The target is a DUF2380 domain-containing protein from Methylocystis bryophila, and the sequence considered here may represent only one domain of it. The binder is a nanobody of 114 residues.

Target sequence: MEEQLRKACQCVALILALSTVAMRADALEPISITVLDFDYSDSSGEPQDQKAIHEARLGEFAERIRAALAGSGAYRVVAAACPATPCSAKAFAPEELFVIARRAGAKLMLFGGLHKMSTLVQWGRVELIDVDENRLLDDRHLTFRGDDEQAWRRAADYVSQKLIKQAEAKEPRQ

Starting nanobody: QVQLVESGGGLVQVGGSLRLSCVVSGSINDGNFMGWYRQAPGKRREMVADILLYDFPLYAGSVKGRFTISRDNAKKTSYLQMNNVKPEDTGVYYCRLSLDDDYWGQGTQVTVSS

This is the structural model for those sequences.
């Protein structure tokens, strides 16, 4: 008698736990996104060769955005399987990028570029595209001061925060 | 001050072609994005084509493969080449220029007749 009651209680608790998890999982479905590599140009006129430093920072910029989106719970970041690096909008034809994004299972595709205008001023643009509907969802401009790691990190955080806010606000993306 | 003037609209037969032009008065640069939008009677304005960063073209699914967007920065002009037009392409076509804000033209009527 007691053994049957204990088994019944354990079964009820397992059923309730499974039901609770299932209900919450439906409410938190993340949106799949692929974050492409970014492009960079430098017209500052500075005499020093900064290419390697900027390439490293550009990689860290992209990775910081990917990490922030994945950690938010609003997005599922999926990797783009490109035949070459950088996997960017300047390096590949649009048709190729759409194929790559669809193969990765991405609903959204993010790409962009940064430009060093002067010693301290940088300009950037980031595009968010619905892959299946071929539709521009967000066109984000940014300008930031500083050509150091912290300035680039703040720029990445700005982009990430705007994307997370957009997903949480459920803005029309269709 | 920036102004956009569309031209090239009119009557076209189903399956035919038409080329729209949009001339911008004022300064534009590589950071300016150009696009074409349309509004059918009783419907909201919808994107047809945009030119994004690095001249990356984006097309609505309904026009992909039939329409081509391009620009000539020296002439401050955006073009929409419309091929193999269908009745559902009928509407007023608006040019868009993105600077700090979006700028719109007055629109040009395209009517596709059978």
């Amino acid at each position: 008698m007691e053994e049957q009651l204990r088994k019944a209680c354990q079964c009820v608790a397992l059923i309730l736990a499974l039901s609770t998890v299932a209900m919450r999982a439906d409410a938190l479905e993340p949106i799949s996104i692929t974050v492409l590599d970014f492009d960079y140009s430098d017209s500052s006129g500075e005499p020093q060769d900064q290419k390697a430093i900027h390439e490293a920072r550009l990689g860290e910029f992209a990775e910081r955005i990917r990490a922030a989106l994945a950690g938010s719970g609003a997005y599922r970041v999926v990797a783009a399987a490109c035949p070459a690096t950088p996997c960017s909008a300047k390096a590949f034809a649009p048709e190729e990028l759409f194929v790559i994004a669809r193969r990765a299972g991405a609903k959204l595709m993010l790409f962009g570029g940064l430009h060093k205008m002067s010693t301290l001023v940088q300009w950037g643009r980031v595009e968010l595209i619905d892959v299946d509907e071929n539709r521009l969802l967000d066109d984000r401009h940014l300008t930031f001061r500083g050509d150091d790691e912290q300035a680039w990190r703040r720029a990445a955080d700005y982009v990430s925060q705007k994307l997370i806010k957009q997903a949480e606000a459920k803005e029309p993306r269709q | 001050q920036v102004q956009l003037v569309e031209s090239g609209g009119g009557l076209v037969q189903v399956g035919g072609s038409l080329r729209l032009s949009c001339v911008v008065s004022g300064s534009i640069n590589d950071g300016n994005f150009m696009g074409w939008y349309r509004q059918a009677p009783g419907k909201r304005r919808e994107m047809v084509a945009d030119i994004l960063l690095y001249d990356f073209p984006l097309y609505a699914g309904s026009v992909k493969g039939r329409f081509t967007i391009s620009r000539d920065n020296a002439k401050k002009t955006s073009y929409l080449q419309m091929n193999n037009v269908k009745p559902e392409d009928t509407g007023v076509y608006y040019c868009r220029l993105s600077l700090d804000d979006d700028y719109w033209g007055q629109g040009t009527q395209v009517t596709v007749s059978s």

The site lies mainly on target strands, which present hydrophobic residues (M109, F111, W123, I129, L136), two glycines (G112, G113) and polar or charged residues (D39, R125, E127, N134, R135, D139). Helical residues P94, L97 and F98 and loop residues A89 and K90 also contribute. Numbering runs sequentially along each chain and follows no antibody scheme. All structures and effects described here come from computational prediction, not measurement, and real binding may differ.

## Design 1: Y54H

The starting nanobody, which is the current lead, cannot be placed reliably on the target, so its contacts are unknown. Y54H replaces a CDR2 tyrosine with histidine, and the predicted interface is likely worse than the lead's. The variant's placement is also uncertain, leaving no contacts to explain the decline, and Y54 stays.

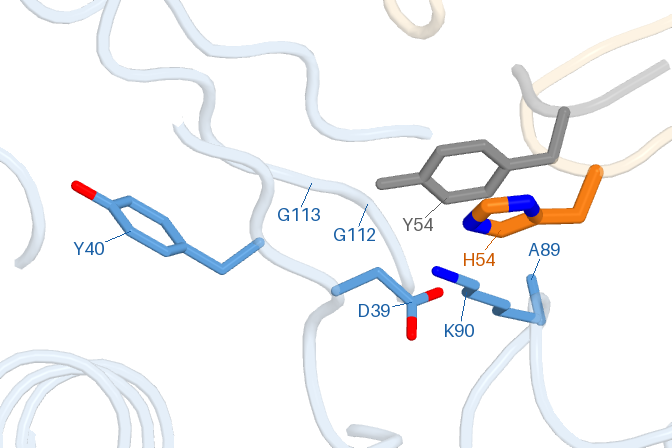
Y54H is shown near target D39, Y40, A89 and K90, with the old side chain gray, the new one orange and target residues blue. Here and below, any dashes link polar atoms that lie close in one sampled model; only those that persist from model to model count as bonds in the text.

## Design 2: F56Q

F56Q exchanges a CDR2 phenylalanine for polar glutamine. Judged against the current lead, it confers diminished predicted binding and is discarded. No dependable pose emerges, so a need for the hydrophobic ring can only be tentatively inferred.

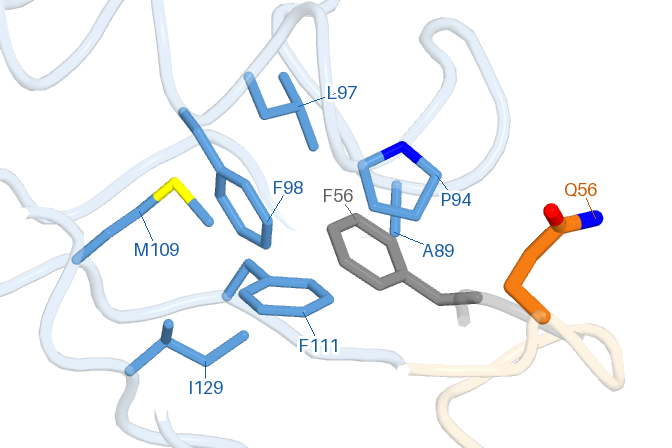
F56Q is shown among target residues including P94, L97, F98, M109 and F111.

## Design 3: L52H

Also in CDR2, L52H puts a polar ring in place of an aliphatic side chain. The variant is expected to be less able to bind the target, and L52 is retained. Lost hydrophobicity may be responsible, but the complex remains too uncertain to tell.

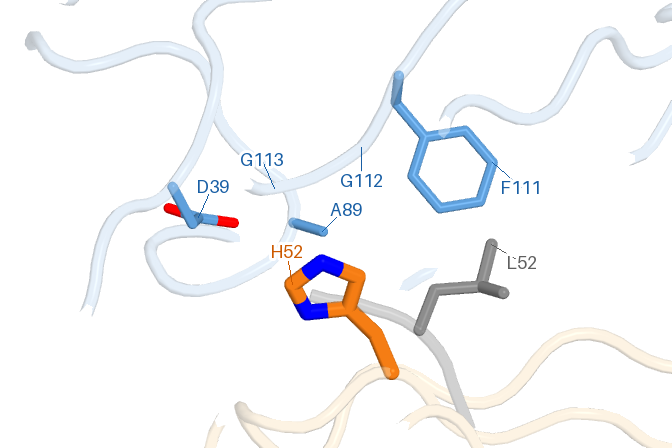
L52H is shown near target D39, A89 and F111, with the old binder laid onto the new pose.

## Design 4: L99D

L99D replaces a CDR3 leucine with negatively charged aspartate. When it enters the binder, predicted affinity holds at about the same level. The orientation is still unsettled, so this apparent tolerance has no structural explanation, and the current lead keeps L99.

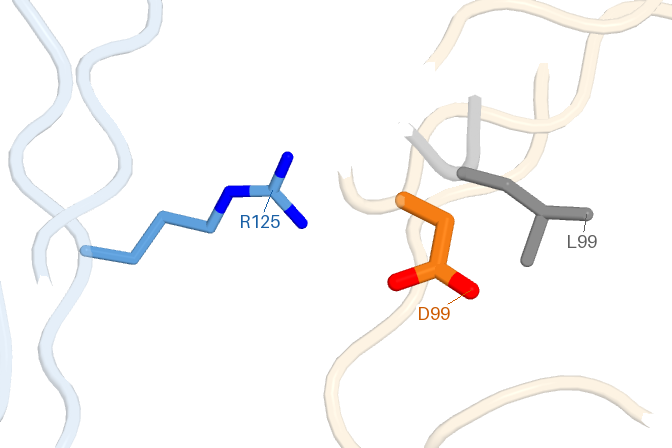
L99D is shown beside target R125.

## Design 5: L53D

L53D makes the same exchange of leucine for aspartate in CDR2. Its modelled interface is likely poorer than that of the current lead, which stands. A charge may be costly where a nonpolar group would otherwise be buried, although no reliable contacts support that reading.

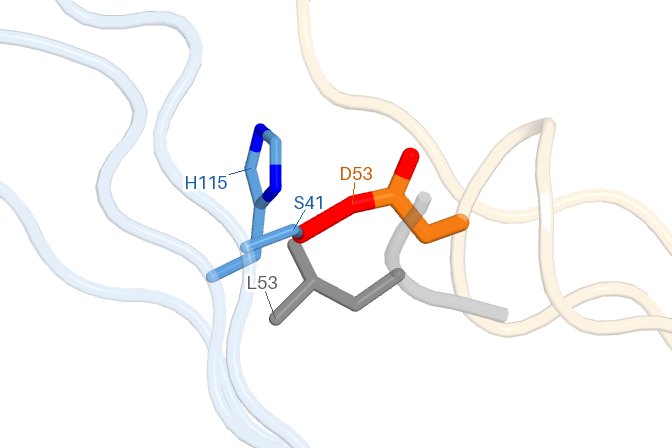
L53D is shown near target S41 and H115, with the old binder superimposed on the new pose.

## Design 6: L58Y

L58Y gives another CDR2 leucine position a larger, aromatic side chain. Relative to the current lead, the substitution weakens predicted binding and is set aside. The added bulk may fit poorly, but without a trustworthy pose this is conjecture.

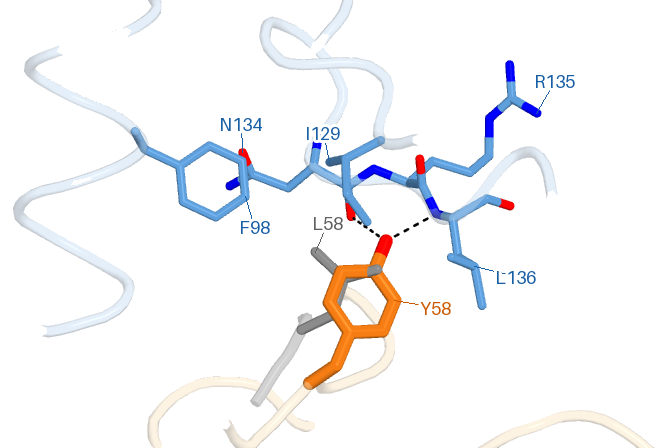
L58Y is shown with target F98, I129, N134, R135 and L136.

## Design 7: Y59W

Y59W enlarges a CDR2 tyrosine, whose contacts are undefined, to tryptophan. The substitution is predicted to leave the nanobody far better able to bind, and this design becomes the current lead. The binder now adopts a well-defined pose, with a backbone hydrogen bond linking W59 to target N134. That bond alone hardly explains so large a gain; the larger ring may also help to settle CDR2 against the site.

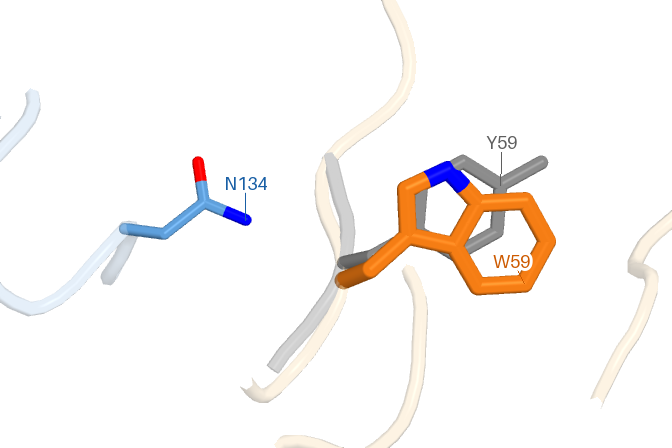
Y59W is shown beside target N134.

## Design 8: P57L

In the current lead, P57 of CDR2 rests against target P94. When P57L is introduced, predicted affinity rises, and the substitution is carried forward with Y59W.

L57 itself only grazes P94, but its neighbours gain contacts: binder L53 reaches target W123, and binder F56 reaches target L97 and M109. Meanwhile, binder L99 loses its backbone hydrogen bond with target R125. Proline restricts backbone geometry, so its removal plausibly lets CDR2 seat its other hydrophobic side chains more fully.

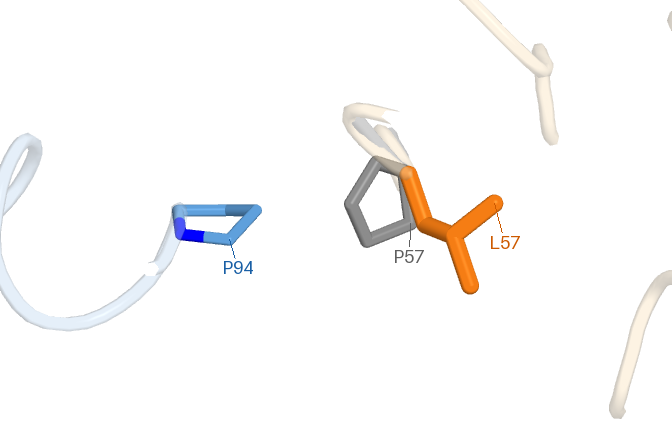
P57L is shown next to target P94.

## Design 9: D102T

D102T removes a negative charge from a CDR3 position with no persistent target contact. The computed interface is likely on a par with that of the current lead, so D102 stays. T102 also finds no steady partner. Binder L99 regains its backbone hydrogen bond with target R125, while binder L52 and F56 lose contact with target I129, changes that may offset each other.

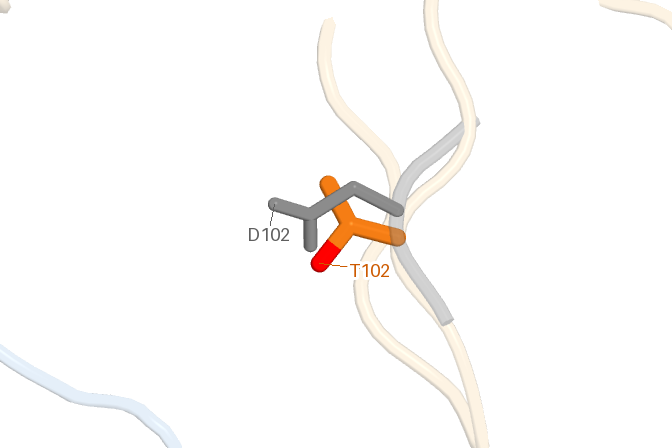
D102T is shown with no target residue close enough to be drawn.

## Design 10: F56P

F56P places proline where the binder's phenylalanine lies against target P94, L97, F98, M109, F111 and I129. Judged against the current lead, it greatly diminishes predicted binding and is rejected. The nanobody can no longer be positioned with confidence. Proline probably covers too little of this hydrophobic patch and may also distort the loop.

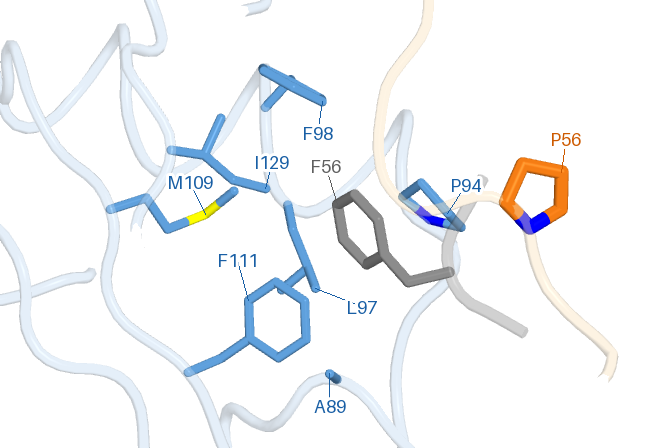
F56P is laid onto the earlier design's pose, near target P94, L97, F98, M109, F111 and I129.

## Design 11: F56L

F56L offers the same target patch a leucine, which is hydrophobic but smaller than phenylalanine. This variant is expected to be far less able to bind, and F56 remains.

L56 touches only target P94 and F111. Binder L53 also parts from target W123, and binder L58 from target N134 and R135. Together with the glutamine and proline results, this suggests that hydrophobicity alone is insufficient, and that a broad aromatic ring both spans the patch and holds neighbouring residues in place.

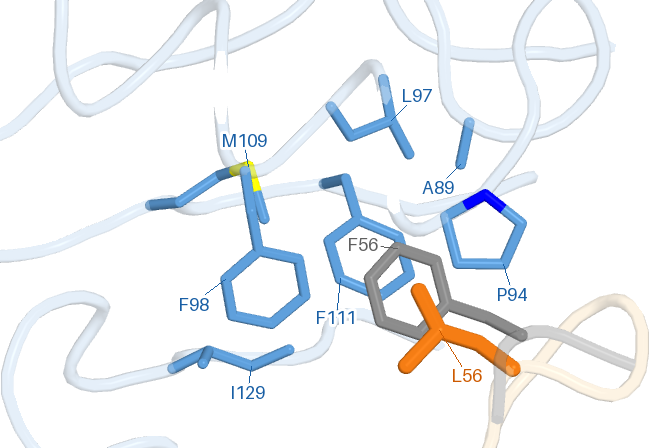
F56L is shown among target residues including P94, L97, F98, M109 and F111.

## Design 12: S98T

S98 in CDR3 forms hydrogen bonds with target R125 and D139, and S98T adds a methyl group beside its hydroxyl. With this substitution in the binder, predicted affinity falls, so serine is kept.

T98 has a backbone hydrogen bond with R125 and merely rests against D139. In CDR2, L52 loses contact with target I129 and L53 loses its packing against target E127. The branched side chain may hinder the hydroxyl's approach to these charged partners and shift the binder.

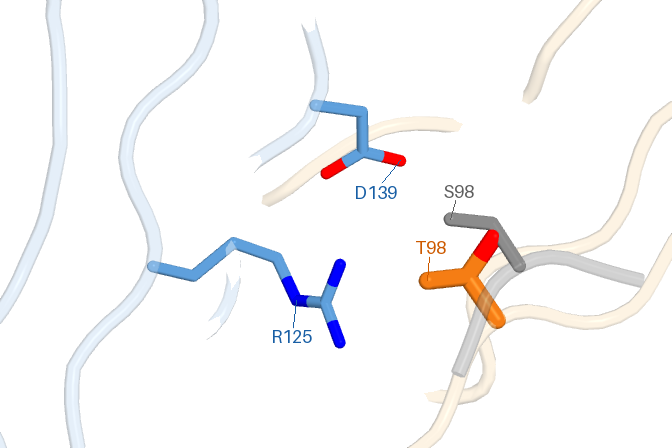
S98T is shown with target R125 and D139.

## Design 13: D101E

D101E lengthens an acidic CDR3 side chain that has no stable contact with the target. The predicted interface is likely equivalent to that of the current lead, which is unchanged. E101 does not engage the target either, probably explaining why the extra reach makes no evident difference.

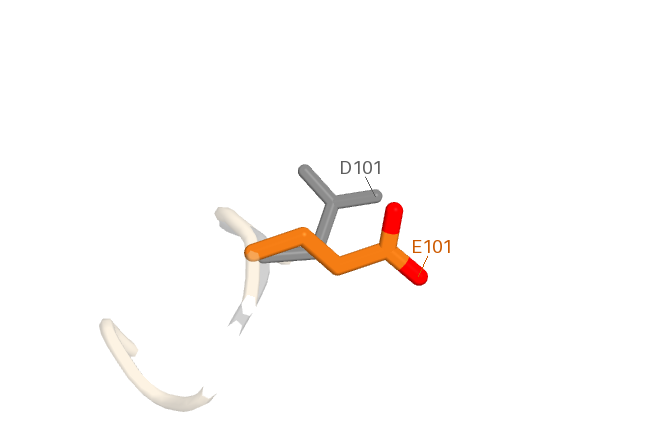
D101E is shown without target residues, none being near enough to draw.

## Design 14: Y54L

In the current lead, Y54 lies against target D39, A89, K90 and G113, and Y54L exchanges its ring for a branched aliphatic group. By comparison with that lead, the substitution confers much weaker predicted binding and is dropped. The defined pose disappears. Since histidine was also unfavourable, tyrosine's long, flat side chain may be what suits a surface partly formed by small alanine and glycine residues.

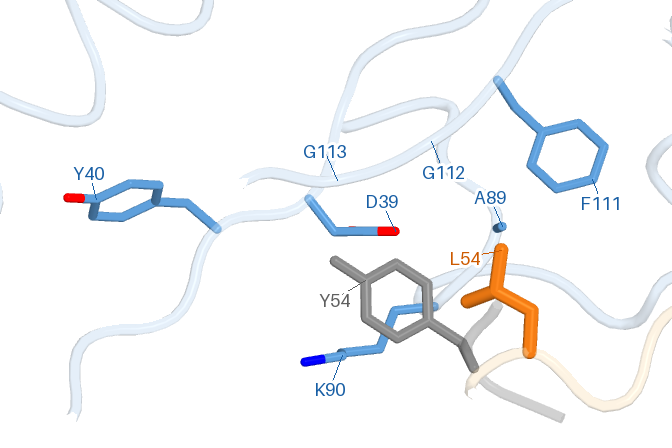
Y54L is shown near target residues including D39, A89, K90 and G113.

## Design 15: F33T

F33 in CDR1 contacts target W123 and R125, and F33T replaces it with small, polar threonine. The variant is predicted to be better able to bind, and F33T joins P57L and Y59W in the current lead.

T33 sits against target R125 and D139 and forms a hydrogen bond with the latter. Binder G31 and L99 both gain backbone hydrogen bonds with R125. In exchange, binder S98 loses its bond to D139, and binder L52 and F56 lose contact with target I129. The likely advantage is that threonine offers the aspartate a hydroxyl while leaving the binder's loops room to approach the arginine.

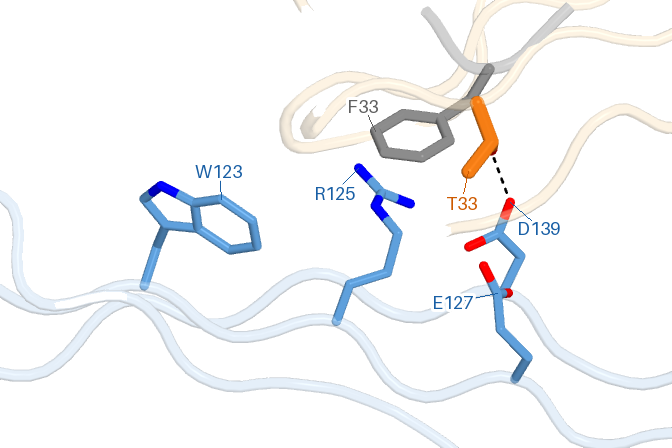
F33T is shown with target W123, R125, E127 and D139.

## Design 16: D102T with T33 present

D102T is now made in the lead carrying T33, where D102 still lacks a consistent target partner. On its introduction, predicted affinity holds roughly steady, and the substitution is not adopted. T102 makes no lasting contact, and binder T33 ceases to touch target R125. The charge at position 102 appears to matter little in either background.

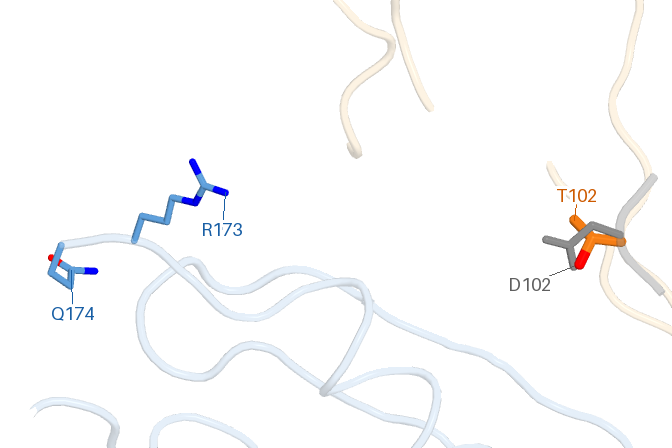
D102T is shown with target R173 and Q174.

## Design 17: L58I

Binder L58 contacts target F98, I129, N134, R135 and L136, and L58I moves its branch point closer to the backbone. The modelled interface is likely about equal to that of the current lead, so L58 is retained. I58 preserves all these contacts except L136. Its similar size and hydrophobicity may explain why isoleucine is tolerated whereas tyrosine, tried in the starting nanobody, was not.

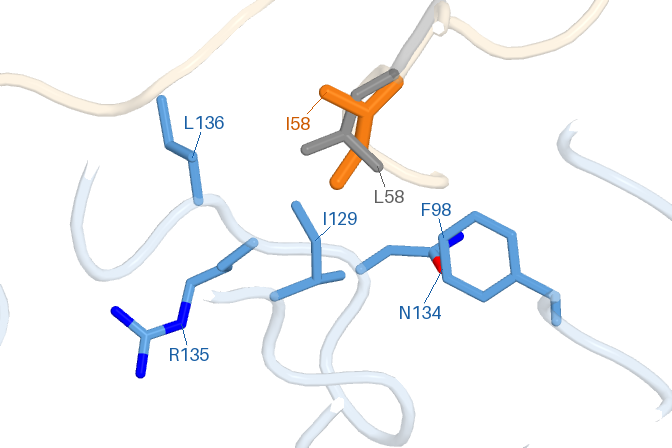
L58I is shown among target F98, I129, N134, R135 and L136.

## What the predictions favour

The best design overall combines F33T, P57L and Y59W. It is predicted to bind far better than the starting nanobody, and its interface is modelled with confidence.

Final nanobody: QVQLVESGGGLVQVGGSLRLSCVVSGSINDGNTMGWYRQAPGKRREMVADILLYDFLLWAGSVKGRFTISRDNAKKTSYLQMNNVKPEDTGVYYCRLSLDDDYWGQGTQVTVSS

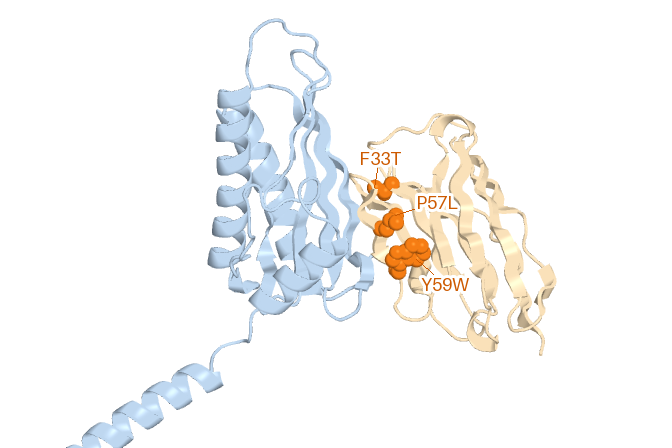
The whole final complex is shown with the target pale blue, the binder pale orange and the side chains that differ from the start as orange spheres.

The predictions favour a largely hydrophobic CDR2 built around two aromatic residues. Phenylalanine at binder position 56 covers target P94, L97, F98, M109 and F111, while tyrosine at 54 meets target D39, A89, K90 and G113. Aliphatic residues flank them. Binder L52 contacts target F111, E127 and L136, and binder L53 contacts target G112, W123 and R125, with a backbone hydrogen bond to E127. Position 58 accepts leucine or isoleucine. Tryptophan is preferred to tyrosine at 59 and leucine to proline at 57, probably for their effects on the loop as a whole.

Around target R125 and D139, the preference is for polar partners, with small hydroxyl-bearing side chains at binder positions 33 and 98. T33 forms a hydrogen bond with D139, and binder G31, S98 and L99 form hydrogen bonds with R125. Binder R96 adds a salt bridge to D139, although no substitution tests its importance. The substitutions tried at binder positions 101 and 102 make little difference.

The changes predicted to be unfavourable are replacing Y54 or F56 with smaller side chains, even hydrophobic leucine, and branching the side chain at 98. On the less certain evidence of designs without a defined pose, histidine at 52, aspartate at 53 and tyrosine at 58 are also best avoided.